User: The target is a bacterial thioesterase domain-containing protein: MDNVAGRGITKDTLMEALGIQVVELNEQRVVATMPVMEATRQPFGMLHGGASVALAETVASVGTFNLIDQANQRAVGLEINANHIRGKRDGIVTAVGIPLHKGRTTMVWDIKIMDENEKLICVSRCTMAIVNINRER
The starting binder is a nanobody: EVQLVESGGGLVQTGDSLRLSCAASGSAFNALILAWFRQAPGKQRELVARVTIDGSTRYADFAKVRFTISRDTAKQTVYLQMSSLRPEDTAVYYCAVLDPEGSYWGQGTQVTVSS

Structure prediction before any mutation:
């Protein structure tokens, strides 16, 4: 991460701390990666389930933000659930999020997290609320 | 530090073309969404076009046919190519980094389209 000037950008964020990188962002889906490393492992050396949930929520949040009026709205997490299917000791996991419902005030996302061999690590469903903001400029 | 510097504005005639440039420094160029907005006198700031980190684009309805947003990775620059300009395109045009936690804006560049 470069300097500290961009407070609305990844510095000092959970995305930075967990090494989450968004690699695809369009209307059909979001793809993001996360390494299995010290910050994302649980005490027995396996990928922490909470890190997988953080990745899934990031995917839903970024995807919703991409689909709404970025100047006047924001996306806020409302509910997330996850089922953890396989452990992973090292390497990289990839999350693919697909919108299931694109409503006026909510969006629902289906997120699958897989290893390098496309084996399922975690499956998640996340609901994002869409809220209006005041313009501050 | 994230800095966005717009250039390329000016006075042009109806029907002219104009290319706006936004030089992005720091991590701004690699942001998830880079965008152009405009604000005409007495009106709210409105989206013109945006491009995501993987190159996906979206345009406001008024811009779909006449404007093109693009990125030049080597120059760390985001462009807005505007063609067939009309007096109603007169506005200050802003480059922006859009992020769920907040946005960064450039100082803006004036575009004036005369009849």
């Amino acid at each position: 991460m470069d300097n500290v000037a961009g407070r609305g950008i990844t510095k000092d964020t959970l995305m930075e701390a967990l090494g989450i990188q968004v690699v695809e962002l369009n209307e059909q889906r979001v793809v993001a990666t996360m390494p299995v490393m010290e910050a994302t492992r649980q005490p027995f050396g396996m990928l922490h389930g909470g890190a997988s949930v953080a990745l899934a929520e990031t995917v839903a949040s970024v995807g919703t933000f991409n689909l709404i009026d970025q100047a006047n709205q924001r996306a806020v997490g409302l509910e997330i659930n996850a089922n953890h299917i396989r452990g992973k000791r090292d390497g990289i996991v990839t999350a693919v999020g697909i919108p299931l419902h694109k409503g006026r005030t909510t969006m629902v996302w289906d997120i699958k997290i897989m290893d390098e061999n496309e084996k399922l690590i975690c499956v998640s469903r996340c609901t994002m609320a869409i809220v209006n903001i005041n313009r501050e400029r | 530090e994230v800095q966005l510097v717009e250039s390329g504005g000016g006075l042009v005639q109806t029907g002219d073309s104009l290319r706006l440039s936004c030089a992005a420094s720091g991590s701004a160029f690699n942001a998830l969404i880079l965008a152009w907005f405009r604000q005409a006198p007495g009106k709210q700031r409105e989206l013109v076009a945006r491009v995501t980190i993987d190159g996906s684009t979206r345009y406001a309805d008024f811009a779909k046919v006449r404007f093109t947003i693009s990125r030049d990775t080597a120059k760390q620059t985001v462009y807005l190519q505007m063609s067939s300009l009309r007096p109603e395109d007169t506005a200050v045009y802003y480059c922006a980094v859009l992020d769920p936690e907040g946005s960064y804006w450039g100082q803006g560049t004036q575009v004036t389209v005369s009849s």
Where do they meet?

Reply: The nanobody lies across the target's helix around V62 to N66, the strand and turn from V22 to E27, and the N-terminal loop around I9. Numbering is sequential along each chain, with no antibody scheme applied. All structures and effects on binding here are computed estimates, untested by experiment.

User: If we swap in S27→E and D99→T, does the binder hold the target any differently?

Reply: Not really; the predicted hold is about the same. In CDR1, S27 grazes target I9, whereas E27 rests against target G8. CDR3 position 99 stays peripheral with either side chain. The pose shifts and binder E1 leaves target A5, so the starting design remains the running best.

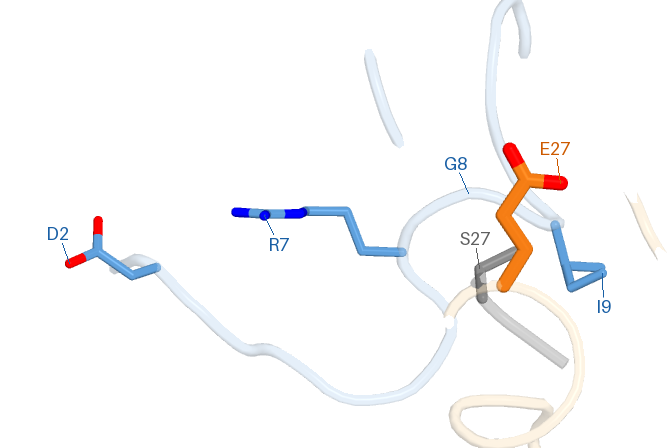
S27→E near target G8 and I9, with the old side chain gray, the new one orange and target residues blue. Dashes in these pictures mark polar contacts in a single prediction; some don't hold up in repeat predictions, and the text doesn't count them.

User: If we introduce D54→Y, R58→N and Y104→N, should we expect improvement?

Reply: No, expect a large decline, with no reliable pose. In CDR2, D54 hydrogen-bonds to target N26 and the L25 backbone, and R58 forms a salt bridge with target E27. Tyrosine may be too bulky there and asparagine lacks the charge, but neither effect can be separated from changing Y104, which brushes target I9.

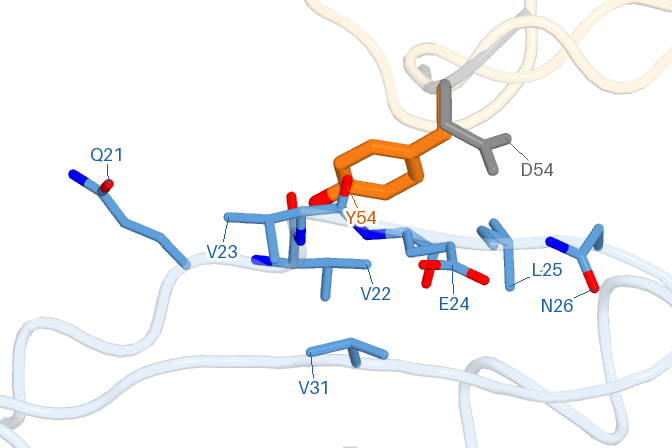
D54→Y laid onto the earlier design's pose, beside target E24, L25 and N26.

User: Relative to the running best, is the mutant with D54→L and S56→G tighter or looser?

Reply: Looser, by prediction, and its placement is uncertain. Leucine removes a negative charge near target E24 but cannot make side-chain hydrogen bonds. Glycine removes the serine side chain lying against target N26. Either could unsettle CDR2.

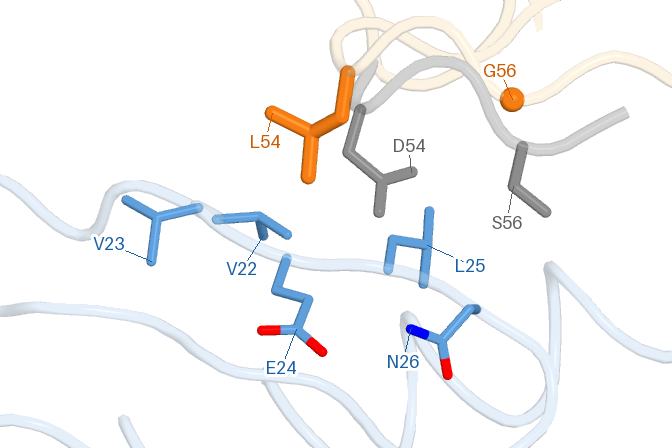
D54→L and S56→G beside target E24, L25 and N26.

User: Suppose we introduce S27→I, L32→I and V97→L. What happens to binding?

Reply: Probably little change. I27 has no lasting contact. In CDR1, I32 keeps target V62 and trades V22 for L25, while L97 in CDR3 meets target I9 as valine does. The pose moves and binder E1 and V2 lose their contacts. The similar hydrophobic side chains at 32 and 97 seem tolerated, but nothing is kept.

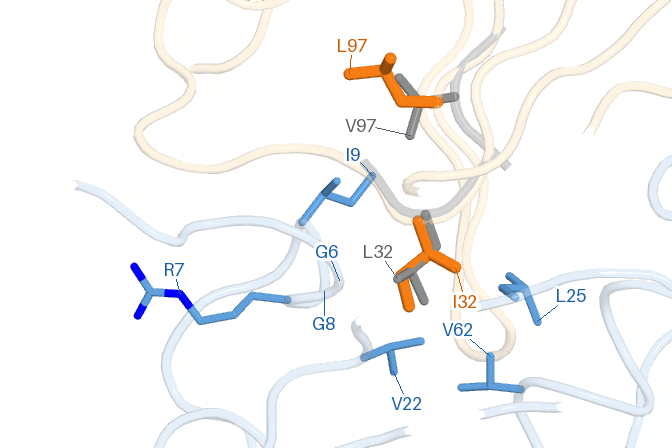
L32→I and V97→L with target I9, V22, L25 and V62.

User: Imagine the running best with S27→G, T52→D and P100→L. How does its affinity compare?

Reply: Predicted affinity is lower, and no dependable pose emerges. T52 in CDR2 both packs against target L25 and hydrogen-bonds to its backbone. Aspartate may suit that partly hydrophobic spot poorly, especially with target E24 and E27 nearby. Replacing P100, which sits against target F65, or the peripheral S27 could also contribute.

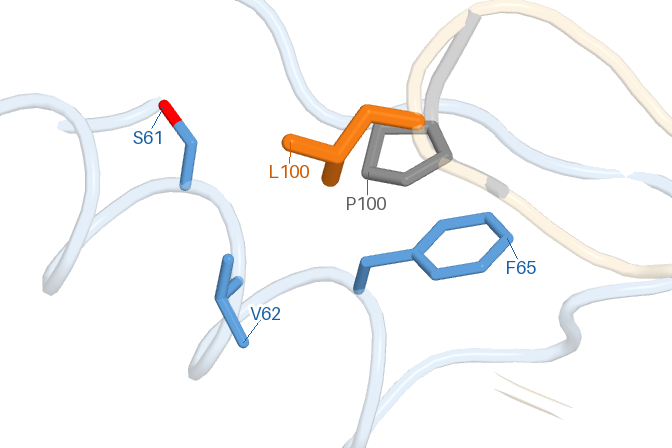
P100→L beside target S61, V62 and F65.

User: Are D54→S, P100→M and E101→Q likely to hurt the interaction?

Reply: No, they are predicted to help, and this becomes the running best. S54 loses the hydrogen bond to target N26 but keeps the one to the L25 backbone, with no negative charge facing E24. M100 reaches target S61 and V62 as well as F65. Q101 grazes target I9 and T13, where glutamate has no steady partner. Binder S27 and D99 settle against the target's N-terminal loop, while V2 and F37 lose contacts. Relieving repulsion is a plausible reason, though no substitution is isolated.

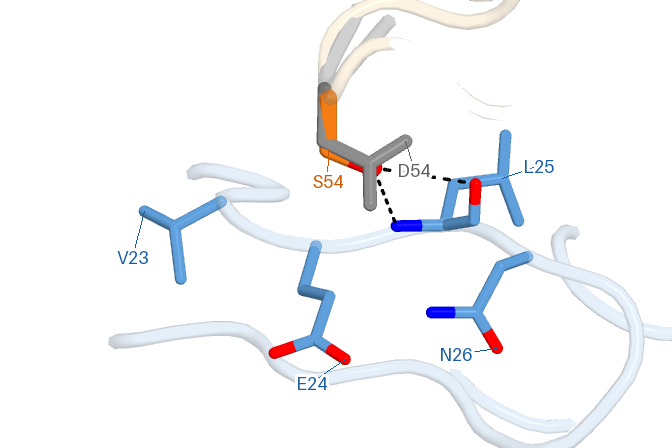
D54→S beside target E24, L25 and N26.

User: With R50→E and S54→A, does the binder hold on any differently?

Reply: Yes, it is predicted to lose much of its hold, and the model cannot place it with confidence. R50 in CDR2 hydrogen-bonds to target N66, and glutamate reverses its charge. Alanine removes the S54 hydroxyl beside the target's L25 backbone. Both changes plausibly weaken polar anchoring.

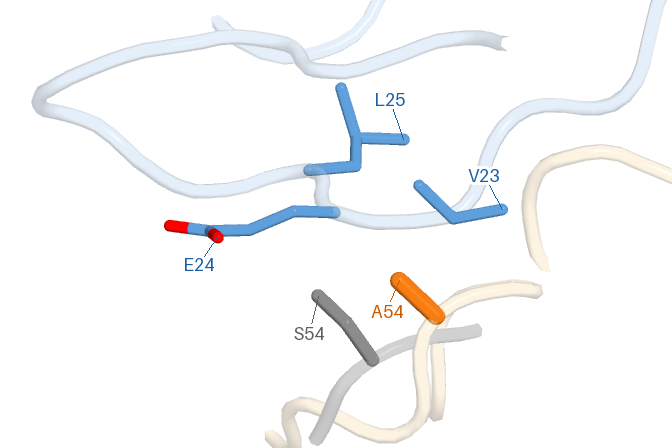
S54→A beside target V23, E24 and L25.

User: Should we expect improvement from A28→F, A31→G and D99→G?

Reply: No, expect no meaningful change. Position 28 makes no steady contact either way, and G31 loses alanine's faint touch on target I9. G99 gives up packing against I9 and only skims target F65 and R74, while binder S27 leaves target G8. These contacts appear dispensable, and the running best stands.

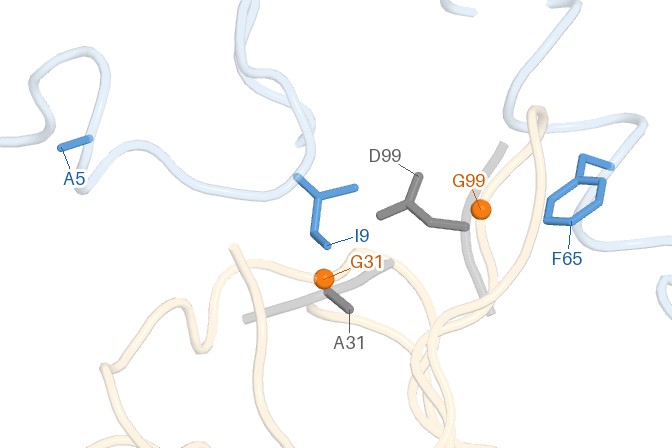
D99→G and A31→G near target A5, I9 and F65.

User: Is the mutant with S54→A and D99→P tighter or looser?

Reply: Much looser in the prediction, with no trustworthy pose. Alanine again replaces the serine that bonds to the target's L25 backbone, and its appearance in another steep decline suggests that the hydroxyl matters. However, proline could also distort CDR3 where D99 meets target I9.

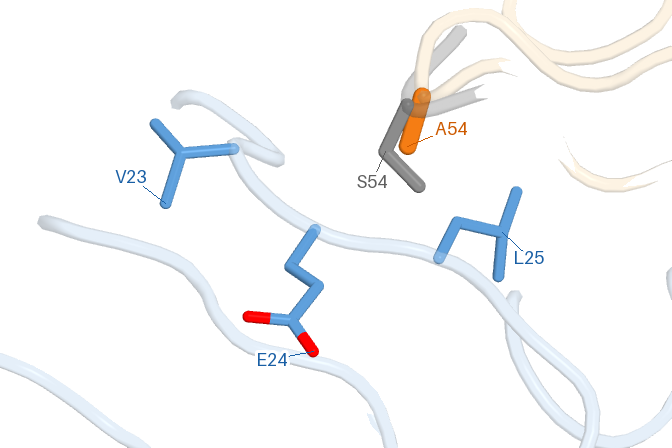
S54→A next to target E24 and L25.

User: Suppose we introduce N30→D, S56→R and D99→V. What happens?

Reply: Binding probably weakens sharply, and the pose is unresolved. N30 in CDR1 lightly touches target D2, V4 and A5, so aspartate might be repelled by D2. Arginine may crowd the place where S56 meets target N26, and valine alters the residue against target I9. The cause remains open.

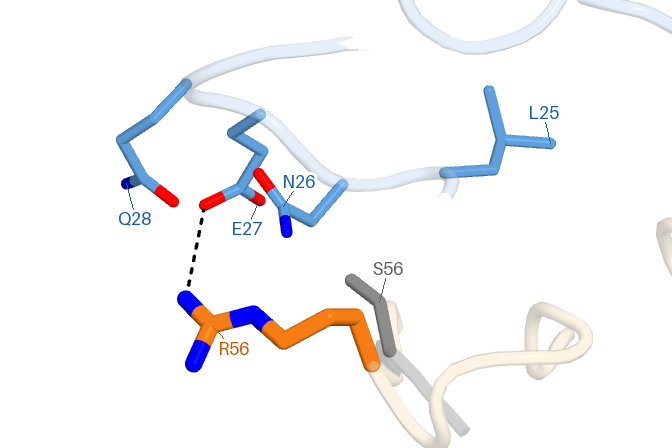
S56→R near target L25, N26 and E27.

User: How does affinity compare with only A31→Y and R50→N added to the running best?

Reply: Predicted affinity is comparable, so neither is kept. Y31 finds no regular partner. N50 loses arginine's hydrogen bond to target N66 and merely brushes Q70, while the pose shifts and framework F37 regains target A71. Arginine at 50 therefore seems replaceable, at least by this neutral polar residue.

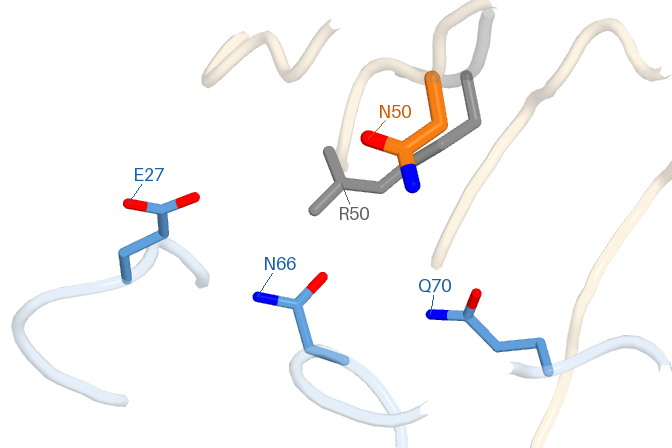
R50→N with target E27, N66 and Q70.

User: Are A28→F and A31→G likely to hurt?

Reply: No, the interaction probably stays the same. Neither new residue holds a contact, and only the faint touch of A31 on target I9 goes. The result matches the earlier mutant that also has D99→G, suggesting that this third substitution is roughly neutral here.

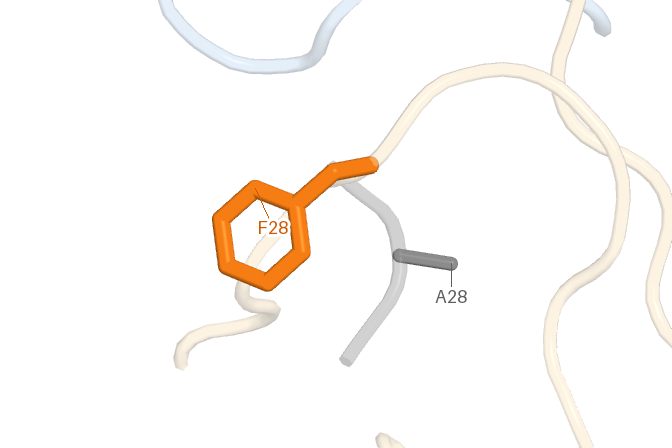
A28→F with the old binder laid onto the new pose and no target residue close enough to draw.

User: If we swap in I33→Y and S54→T, does the hold change?

Reply: Yes, the predicted hold drops steeply, leaving no convincing pose. I33 in CDR1 fits against target F65 and Q70, where tyrosine may be too large. Threonine keeps a hydroxyl at 54 but adds a methyl group close to the target's E24 and L25. Crowding at either place could explain it.

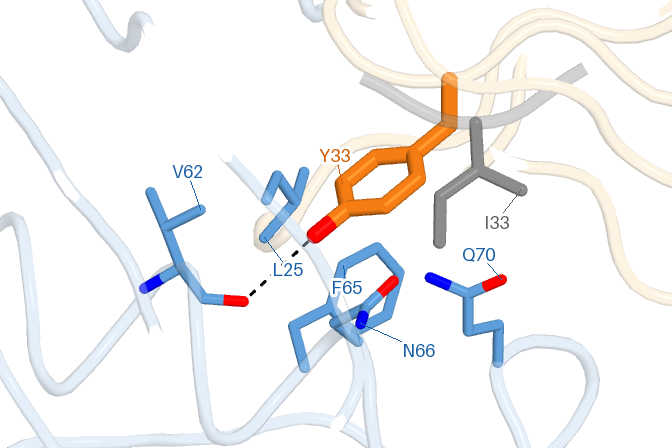
I33→Y among target V62, F65, N66 and Q70.

User: If we introduce A31→G, L32→D and D99→G, should we expect improvement?

Reply: Yes, improvement is expected, giving a new running best. L32 packs against target V22, L25 and V62, whereas D32 has no stable contact. The pose shifts and binder F29 moves onto target M15, V22 and V62, with G31 lightly touching nearby. G99 leaves target I9, and binder S27 leaves G8.

Both glycines appear in an earlier neutral mutant, which points to L32→D, although it is never tried alone. Aspartate may prefer solvent, letting a more flexible CDR1 bring its phenylalanine onto the hydrophobic patch.

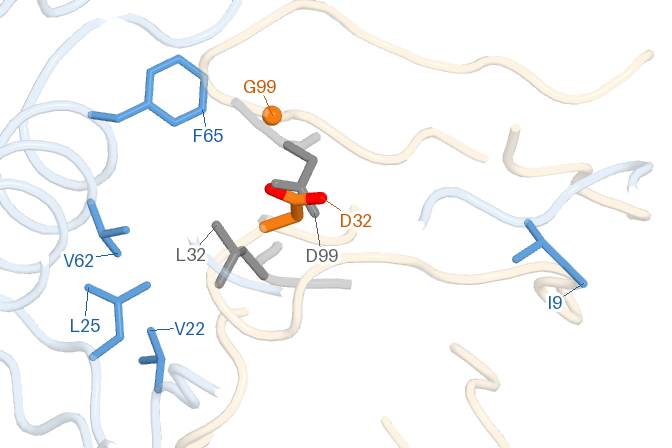
L32→D and D99→G with target I9, V22, L25, V62 and F65.

User: Is the mutant with A28→F and M100→P tighter or looser?

Reply: Tighter, the model predicts, and both substitutions are carried forward. F28 only grazes target I9. The restored P100 keeps methionine's contacts with target S61, V62 and F65 and adds a backbone-to-backbone hydrogen bond with A75. As the pose shifts, binder F29 trades target V62 for I20 and T58, and R50 bonds to target Q70 while L98 leaves it. Proline may hold CDR3 in a useful shape, but its share of the gain is uncertain.

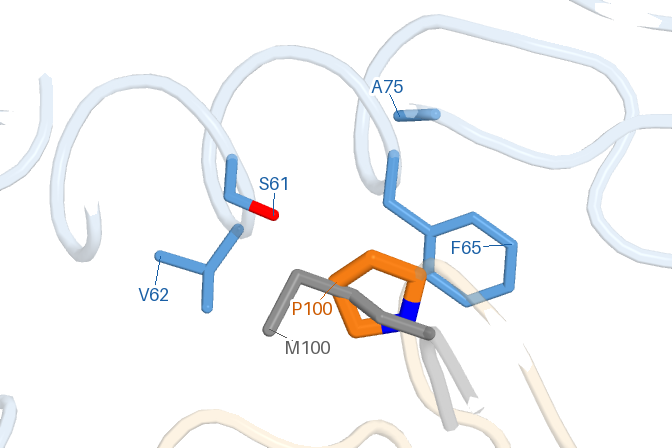
M100→P with target S61, V62, F65 and A75.

User: Suppose we introduce F29→I, I33→H and P100→A. What happens?

Reply: Binding would probably be far weaker, with no settled pose. F29 fills the patch formed by target M15, I20, V22 and T58, while I33 and P100 both lean on target F65. Smaller residues at 29 and 100 and a polar ring at 33 could each erode that packing.

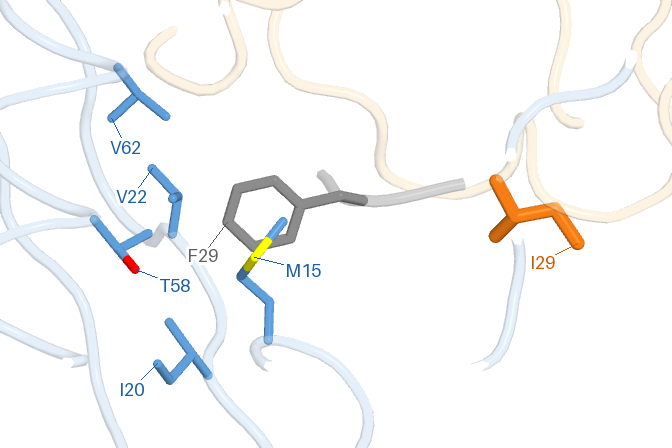
F29→I laid onto the earlier design's pose, among target M15, I20, V22 and T58.

User: Imagine the running best with G31→S and I53→T. How does its affinity compare?

Reply: Computed affinity is much lower, and the binder's position is in doubt. G31 now skims target V22, L25 and V62, so the rearranged loop may lack room for a side chain there. I53 in CDR2 packs against target V22, and threonine offers less hydrophobic surface. Either could be responsible.

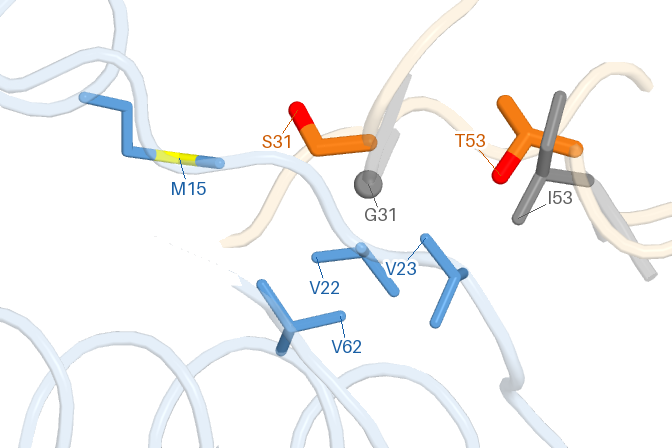
G31→S and I53→T near target M15, V22 and V62.

User: Are T52→N, S54→D and G99→D likely to hurt?

Reply: Yes, they are predicted to hurt badly. N52 and D54 both disengage, losing the hydrogen bonds to the target's L25 backbone, and D99 only brushes target F65. The pose shifts toward target Q70 and A71, while binder F29 loses target T58, N30 loses V22 and I33 loses F65. The starting design accommodates both aspartates, so N52 or the remodeled interface may be what makes this so costly.

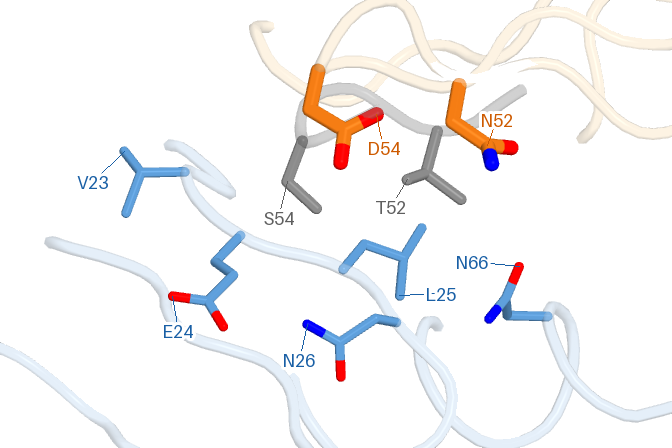
S54→D and T52→N near target E24, L25 and N26.

User: Which design is best overall?

Reply: The one carrying A28→F, A31→G, L32→D, D54→S, D99→G and E101→Q, with proline back at 100. It is predicted to bind far better than the start, with a confidently modeled interface.

Its sequence is: EVQLVESGGGLVQTGDSLRLSCAASGSFFNGDILAWFRQAPGKQRELVARVTISGSTRYADFAKVRFTISRDTAKQTVYLQMSSLRPEDTAVYYCAVLGPQGSYWGQGTQVTVSS

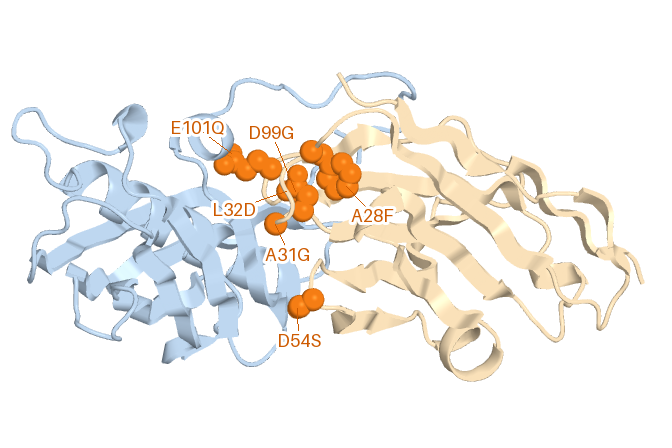
The final complex, with the target pale blue, the binder pale orange and side chains that differ from the start as orange spheres.

User: What does this target want from a binder?

Reply: The predictions favor hydrophobic packing flanked by backbone hydrogen bonds. Binder F29 covers target M15, I20, V22 and T58, apparently helped by a small G31 and a D32 that stays off the surface. I33, L98 and P100 gather around target F65, with P100 also bonding to the A75 backbone. V2, V97 and Y104 cover target I9.

Along the target's strand, they favor small polar residues at 52 and 54, threonine and serine, to meet the L25 backbone. N30 bonds to the backbone of target V22 and I53 packs against that residue. R58 pairs with target E27, and the more replaceable R50 bonds to target N66 and Q70.

They disfavor acidic residues at 50, 52 and 54, bulk or loss of polarity at 54, polar rings at 33 and smaller side chains at 29 or 53. Since these substitutions all come in combinations, each individual preference remains an inference.